# Side-chain swaps in a minibinder against a DUF433 protein

The target is a DUF433 domain-containing protein from Chloroflexota. Its binding site combines helices rich in acidic residues, a small hydrophobic patch, and loops that offer arginines and backbone groups.

Target sequence: MLKQFKPSDLVVEVVNGEPYKYYPLGEHVVMAPGVCGGRPTFKYTRLEVEIVLVDLKAGYSIDDVIVDFQRSNLTKEAVQEAIDLAQEAFLTSSKSALPAAV

Starting minibinder, 83 residues: SLFARLSPDDQRLLRRIAQDVLEELTDQGPPPTEAEFVRAVRKALQQHPDLWRKVENLSFDELRELIFGVFGGRPPDDREDLQ

The two are predicted to dock like this:
Amino acid sequence: MLKQFKPSDLVVEVVNGEPYKYYPLGEHVVMAPGVCGGRPTFKYTRLEVEIVLVDLKAGYSIDDVIVDFQRSNLTKEAVQEAIDLAQEAFLTSSKSALPAAV
Amino acid sequence: SLFARLSPDDQRLLRRIAQDVLEELTDQGPPPTEAEFVRAVRKALQQHPDLWRKVENLSFDELRELIFGVFGGRPPDDREDLQ
Repeated sequence: MLKQFKPSDLVVEVVNGEPYKYYPLGEHVVMAPGVCGGRPTFKYTRLEVEIVLVDLKAGYSIDDVIVDFQRSNLTKEAVQEAIDLAQEAFLTSSKSALPAAV
Repeated sequence: SLFARLSPDDQRLLRRIAQDVLEELTDQGPPPTEAEFVRAVRKALQQHPDLWRKVENLSFDELRELIFGVFGGRPPDDREDLQ
């Protein structure tokens, strides 16, 4: 299960003279209220993690995705973080799928 | 759906184009209306002749459906904030 954010976890930065508010999932991936419905995006962008994961699921390489989204300054490290977060979320939530924990 | 009928390479190209347009429009000011976004994507598609030829005759509503397929059938910047 991903982190349960509290309102006090909200980070506020000033970007180009305007407030940028977000809940950090990691160094590169955030959930920013008012940006893409608050769904996971790469920090400072409107690029949803889902868009990148769809390309990877379709068989395109990390390098292909980085080239495609150069305008968003997408890096290999950011993509790897998104993959790690998805894996972590799946493994964590799958623990609760079994009946009867010991 | 119109999006699902595109080849995988055309879907990938449309994702790139739609995302580039979204970032460009939001860099210049407040988030665009749906109509502004769809028109901007249509303009950008004209720079990609092979894909443009497949979609140039779509109505506005059909083109909107195609583009929103990139975003799971949702507008690219809906307002579902965290509760």

The binder's helix 1 supplies most of the interface, joined by helix 4 and the loop after it. All structures and binding effects here are computed rather than measured, and may be mistaken. Each variant is made from and compared with the current lead, initially the starting design.

## Glu23Ser

Problem: What happens when a helix 1 glutamate shrinks to serine?

Solution: Predicted affinity falls sharply with Glu23Ser. Binder Glu23 hydrogen-bonds to target Ser72 and the backbone of target Arg46 and Leu47. Serine is probably too short to reach these partners, though the variant cannot be placed reliably on the target.

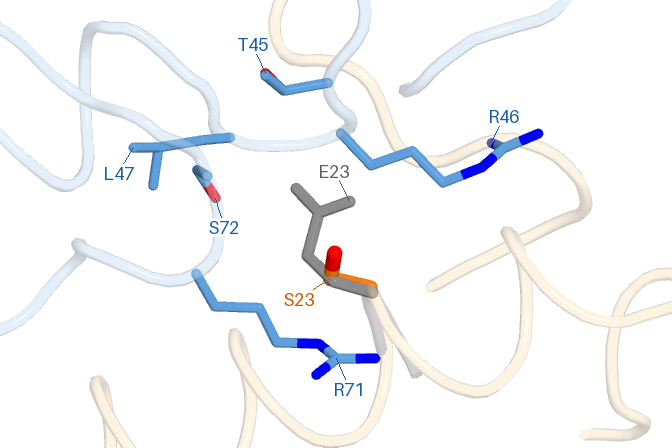
Glu23Ser overlaid on the earlier pose, with the old side chain gray, the new one orange, and target Thr45, Arg46, Leu47, Arg71 and Ser72 blue. Dashes in these pictures mark polar contacts in a single prediction; the discussion ignores those that don't recur across predictions.

## Glu24Gln

Problem: Does the neighboring glutamate need its charge?

Solution: Glu24Gln leaves predicted binding about unchanged and is not kept. Either side chain rests against target Arg71, so the charge seems dispensable. Binder Asp27 also loses its salt bridge to that arginine, at no evident cost.

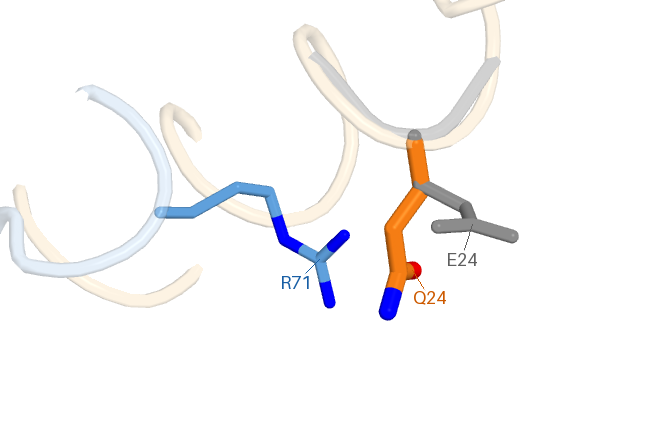
Glu24Gln beside target Arg71.

## Arg74Ala + Asp77Ser

Problem: How do two small, neutral residues fare in the binder's loop?

Solution: Arg74Ala + Asp77Ser is computed to be unfavorable. Binder Arg74 forms a salt bridge with target Glu50, while binder Asp77 pairs with target Arg46 and hydrogen-bonds to the backbone of target Cys36. Removing these charges plausibly loosens the loop, but the new pose is uncertain and neither swap can be singled out.

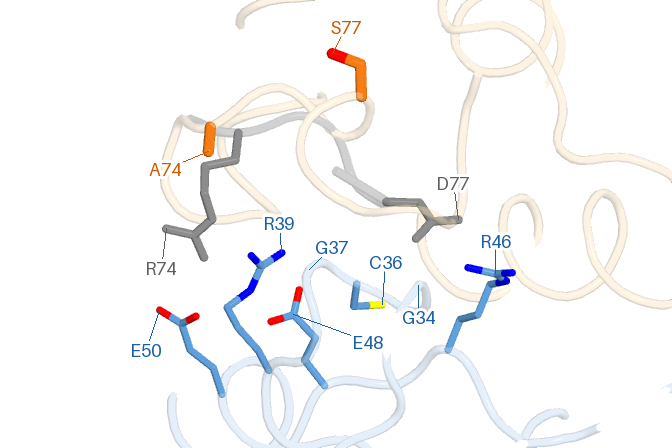
Arg74Ala + Asp77Ser overlaid on the earlier pose, with target Gly34, Cys36, Gly37, Arg39, Arg46, Glu48 and Glu50.

## Asp78Val

Problem: What if a loop aspartate becomes hydrophobic?

Solution: Predicted binding is essentially unchanged by Asp78Val, and the starting design remains the current lead. The aspartate pairs with target Arg39, whereas valine finds no lasting partner. That salt bridge apparently adds little, as is common for charges exposed to water.

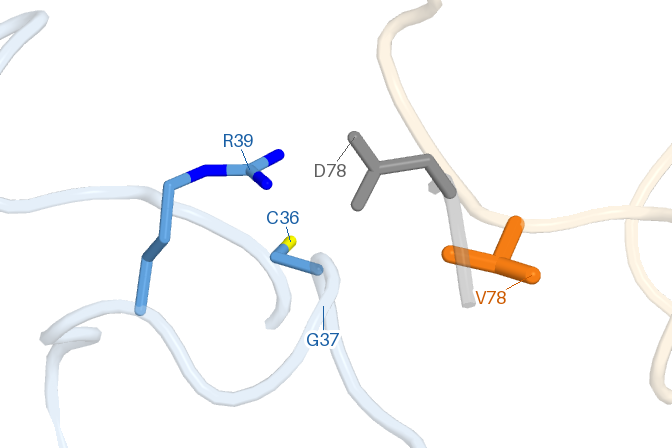
Asp78Val near target Cys36, Gly37 and Arg39.

## Pro8Arg

Problem: What does arginine do in place of proline early in helix 1?

Solution: Pro8Arg is predicted to improve binding and joins the current lead. Arginine keeps proline's backbone hydrogen bond to target Tyr60, adds hydrogen bonds to that tyrosine and the backbone of target Ala58, and lies against both. Its length and hydrogen-bond donors probably engage a surface that proline cannot.

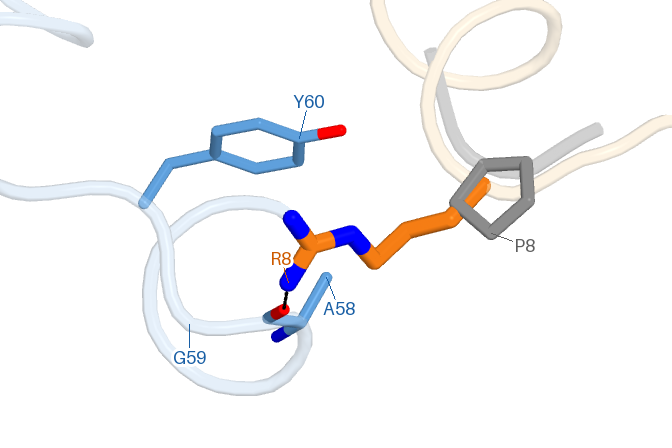
Pro8Arg with target Ala58, Gly59 and Tyr60.

## Asp27Glu

Problem: Does a longer acid at binder position 27 make a difference?

Solution: Asp27Glu is computed to be roughly neutral and is set aside. Both acids form a salt bridge with target Arg71, whose flexible side chain can presumably accommodate either length.

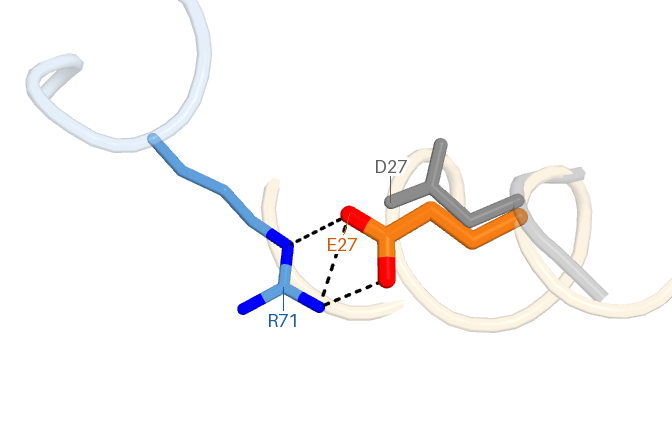
Asp27Glu beside target Arg71.

## Asp78Gln

Problem: How does glutamine fare at binder position 78?

Solution: Predicted binding is reduced by Asp78Gln. In the current lead the aspartate only grazes target Cys36, Gly37 and Arg39, and glutamine makes no persistent contact. Elsewhere, binder Arg8 loses a hydrogen bond to target Tyr60. Since valine is tolerated in the starting design, the local contacts do not explain this result.

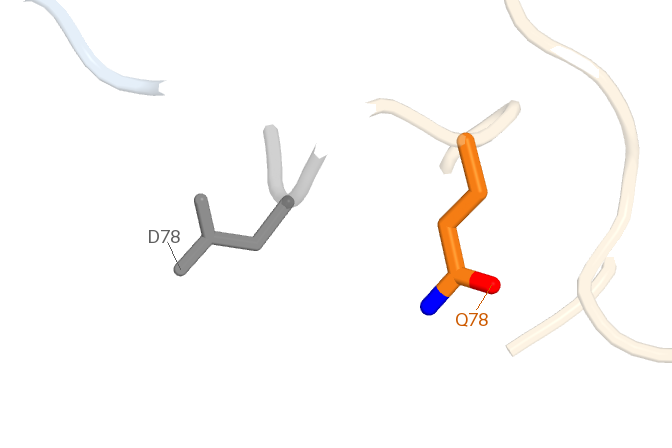
Asp78Gln with the old binder overlaid on the new pose and no target residue near enough to draw.

## Thr26Tyr

Problem: What follows from an aromatic ring at binder position 26?

Solution: Predicted affinity rises with Thr26Tyr, which is carried forward. Both residues sit against target Arg46, so the partner stays the same. A broad ring may cover the arginine better, perhaps with a cation–π attraction between its face and the positive charge.

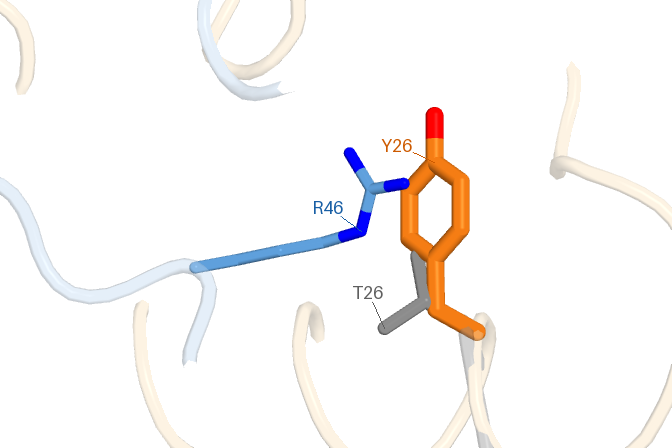
Thr26Tyr beside target Arg46.

## Tyr26Val + Val70Ile

Problem: How do branched aliphatic residues suit binder positions 26 and 70?

Solution: Tyr26Val + Val70Ile is expected to be a much weaker binder. Valine still meets target Arg46, and binder residue 70 only brushes target Ile51 either way. Binder Pro75 and Asp78 gain hydrogen bonds to target Arg39 and Gly37 respectively, while binder Asp81 loses one to target Gly34. Loss of the ring is a plausible cause, but the paired swaps leave that open.

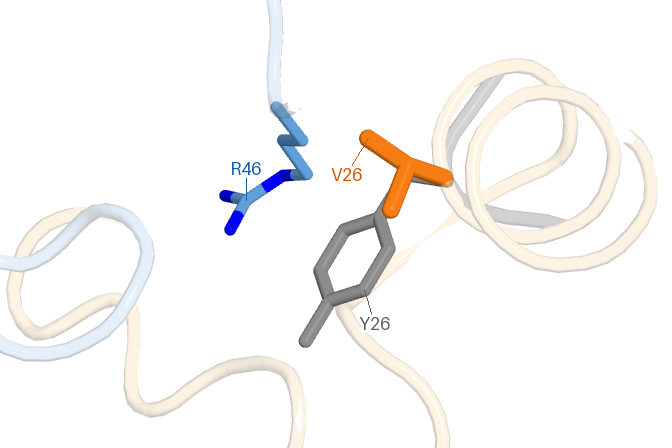
The Tyr26Val swap beside target Arg46.

## Asp20Glu

Problem: What does extra reach do at binder position 20?

Solution: Predicted affinity holds about level with Asp20Glu, so the current lead stands. Both acids merely skim target Asp68 and Arg71, suggesting a position at the margin of the interface.

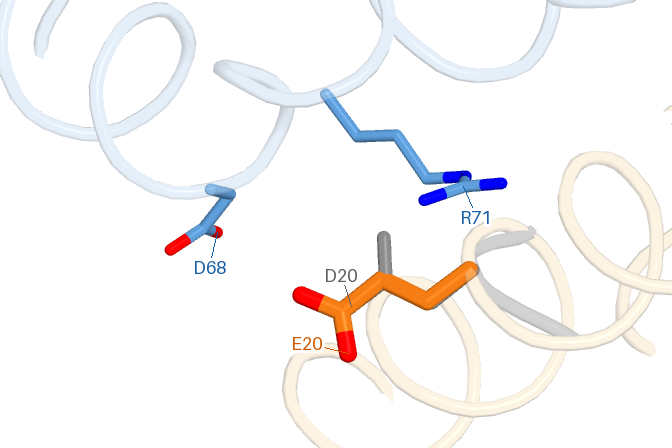
Asp20Glu near target Asp68 and Arg71.

## Arg12Thr

Problem: What happens when threonine replaces an arginine in helix 1?

Solution: Arg12Thr is predicted to impair binding severely. Binder Arg12 lies against target Tyr60 and forms salt bridges with target Asp64 and Asp68. No dependable pose emerges for the variant, probably because threonine has neither the reach nor the charge for this acidic patch.

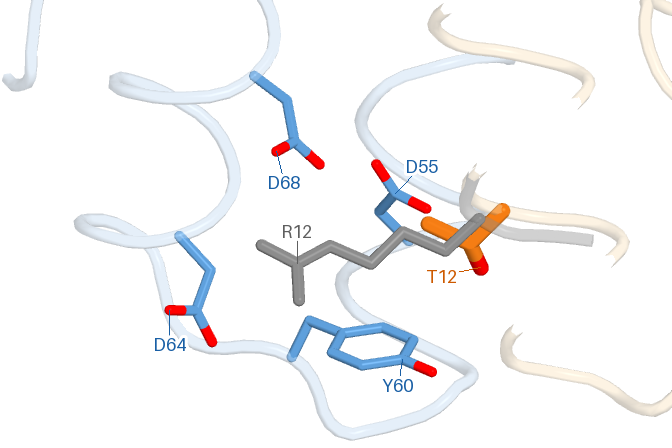
Arg12Thr overlaid on the earlier pose, with target Asp55, Tyr60, Asp64 and Asp68.

## Phe68Trp + Phe71Tyr

Problem: What if two helix 4 phenylalanines become other aromatics?

Solution: Phe68Trp + Phe71Tyr is computed to be favorable, and both swaps enter the current lead. Binder residue 68 has no stable target contact before or after, and residue 71 stays against target Ile51. Binder Arg15 now also meets that isoleucine, and binder Glu23 meets target Thr45. The pair may help indirectly by reseating helix 1, though their separate contributions are unknown.

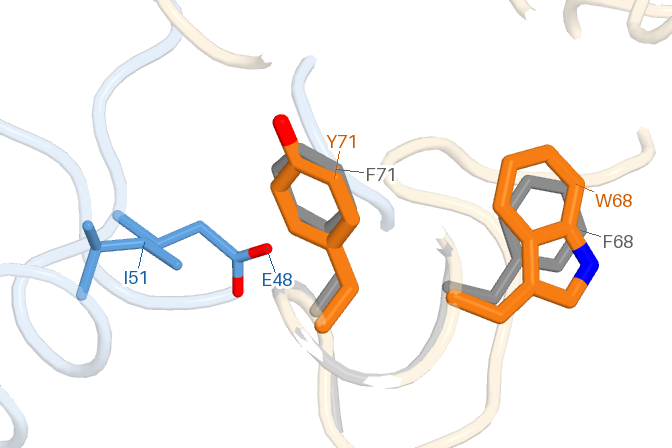
Phe68Trp + Phe71Tyr with target Glu48 and Ile51.

## Asp9Glu

Problem: Does the length of the acid matter at binder position 9?

Solution: With Asp9Glu, predicted binding is about unchanged, and aspartate stays. Its backbone and side-chain hydrogen bonds to target Tyr60 give way to a glancing contact. Binder Arg8 and Arg12 may hold that tyrosine well enough already.

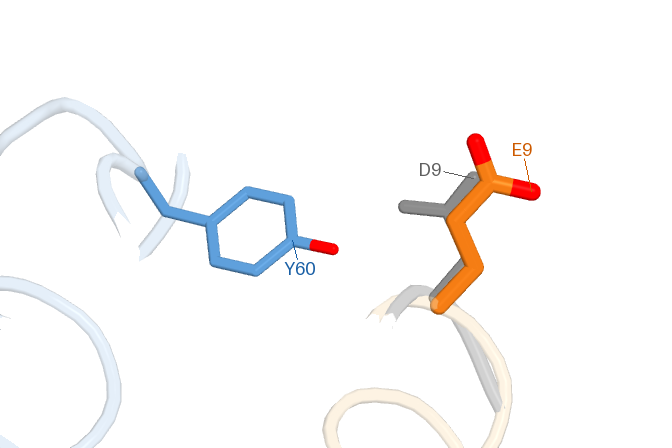
Asp9Glu beside target Tyr60.

## Glu23Asp + Arg74Pro

Problem: What comes of a shorter acid in helix 1 together with a loop proline?

Solution: Predicted affinity falls with Glu23Asp + Arg74Pro. Binder Asp23 rests on target Arg71, without glutamate's hydrogen bonds to target Arg46, Leu47 and Ser72. Proline gives up arginine's salt bridges to target Glu48 and Glu50. Binder Asp77 also loses its links to target Cys36 and Arg46, and binder Arg12 its bridge to target Asp64, although binder Glu24 gains one to target Arg71. Either swap could drive the decline.

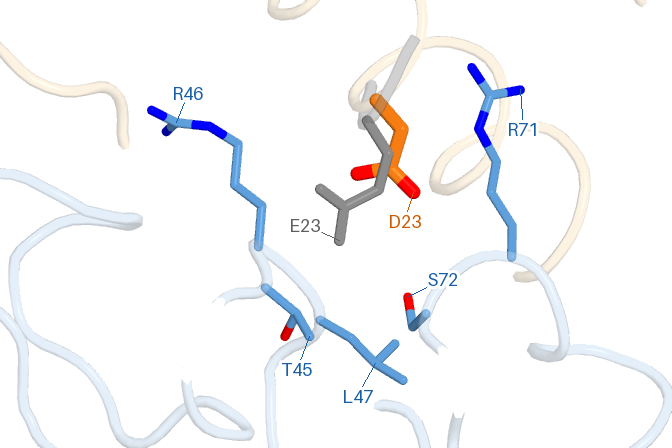
The Glu23Asp swap with target Thr45, Arg46, Leu47, Arg71 and Ser72.

## Gln19Asn + Tyr26Thr

Problem: How does a shorter amide combine with a return to threonine?

Solution: Gln19Asn + Tyr26Thr is expected to be a weaker binder. Asparagine stays against target Leu47 and Phe69 but trades a hydrogen bond to the backbone of target Arg46 for one to target Ser72. Threonine still touches target Arg46. Undoing the earlier tyrosine gain could account for the drop, so the amide's own effect is unclear.

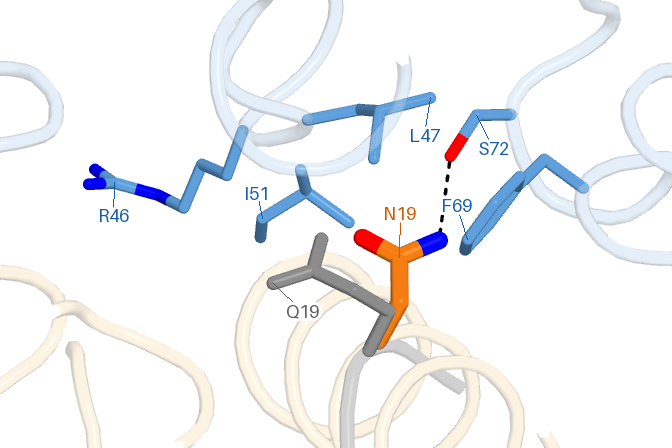
The Gln19Asn swap with target Arg46, Leu47, Ile51, Phe69 and Ser72.

## Tyr26Lys

Problem: How does lysine compare with tyrosine at binder position 26?

Solution: Tyr26Lys is computed to be strongly unfavorable. Lysine keeps contact with target Arg46 and adds a hydrogen bond to the backbone of target Tyr44. Losing the ring and placing a positive charge beside arginine probably outweigh that bond.

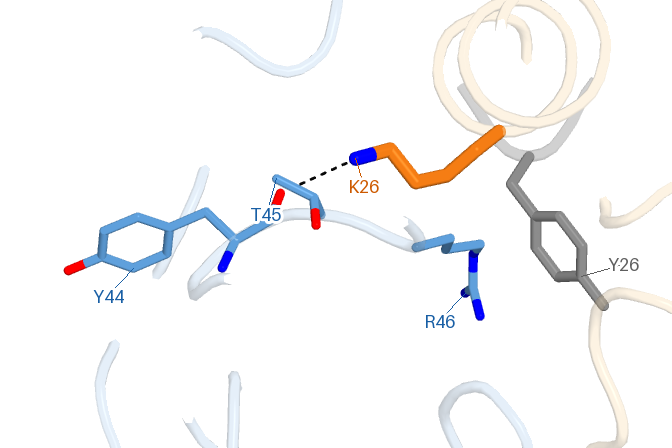
Tyr26Lys with target Tyr44, Thr45 and Arg46.

## Arg12Ile + Arg74Lys

Problem: What if one binder arginine becomes isoleucine and another lysine?

Solution: Predicted binding is greatly reduced by Arg12Ile + Arg74Lys, and the variant has no trustworthy pose. Isoleucine cannot reproduce the salt bridges to target Asp64 and Asp68, whereas lysine retains a charge suited to target Glu48 and Glu50. The Arg12Thr result points toward position 12, but lysine may contribute.

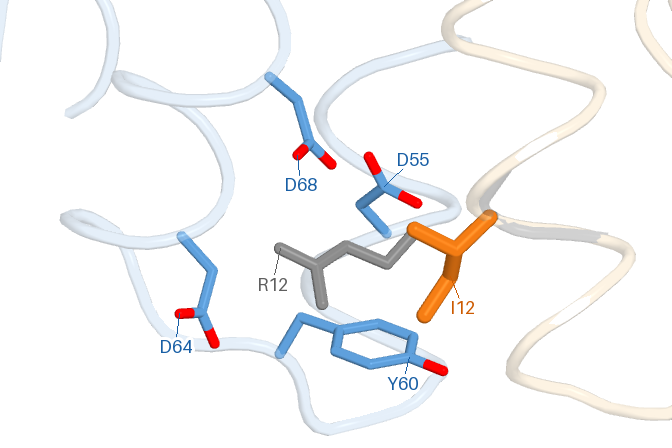
The Arg12Ile swap overlaid on the earlier pose, with target Asp55, Tyr60, Asp64 and Asp68.

## Leu22Arg

Problem: What does arginine bring to binder position 22?

Solution: Predicted affinity falls steeply with Leu22Arg. Leucine hardly reaches target Arg46, while arginine presses a like charge against it. Binder Arg74 also loses its packing against target Arg39 and its salt bridge to target Glu48. Repulsion is the likely cause.

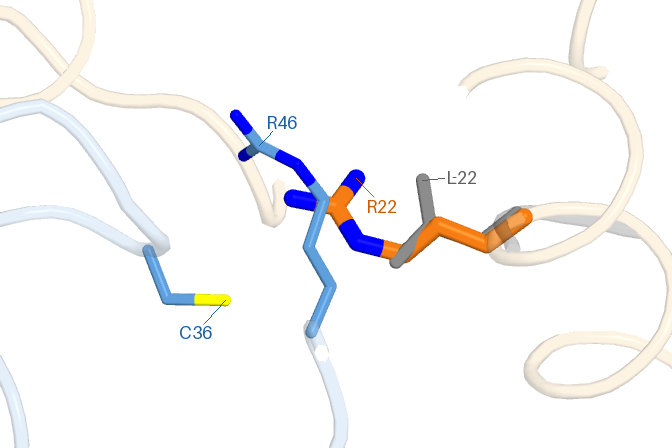
Leu22Arg near target Cys36 and Arg46.

## What this target wants from a binder

The best design carries Pro8Arg + Thr26Tyr + Phe68Trp + Phe71Tyr. It is expected to be a much stronger binder than the starting design, and its interface is modelled with confidence.

Final sequence: SLFARLSRDDQRLLRRIAQDVLEELYDQGPPPTEAEFVRAVRKALQQHPDLWRKVENLSFDELRELIWGVYGGRPPDDREDLQ

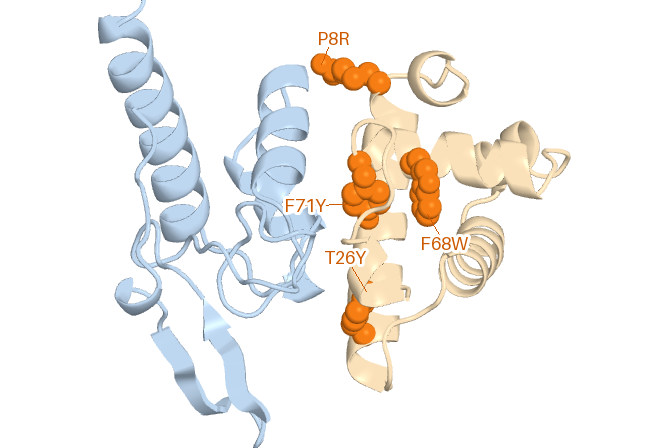
The final complex, with the target pale blue, the binder pale orange and side chains that differ from the start as orange spheres.

The predictions favor arginines early in the binder's helix 1: Arg8 to hydrogen-bond with target Ala58 and Tyr60, and Arg12 to pair with target Asp64 and Asp68. Farther along, they favor binder Glu23, which reaches target Ser72 and the backbone of target Arg46 and Leu47, and an aromatic Tyr26 against that arginine. Binder Arg15 pairs with target Asp55 and binder Gln19 lies on target Leu47 and Phe69, though neither is tested alone.

Beyond helix 1, they favor binder Trp68 and Tyr71 together, with the tyrosine on target Ile51. In the loop they favor keeping binder Arg74 near target Glu48 and Glu50, and binder Asp77 near target Arg46, although this evidence comes only from paired swaps.

Binder positions 9, 20, 24 and 27 tolerate the conservative swaps tried, while position 78 gives mixed results. The predictions argue against short, uncharged residues at binder positions 12 and 23, and against positive charges at positions 22 and 26, beside target Arg46.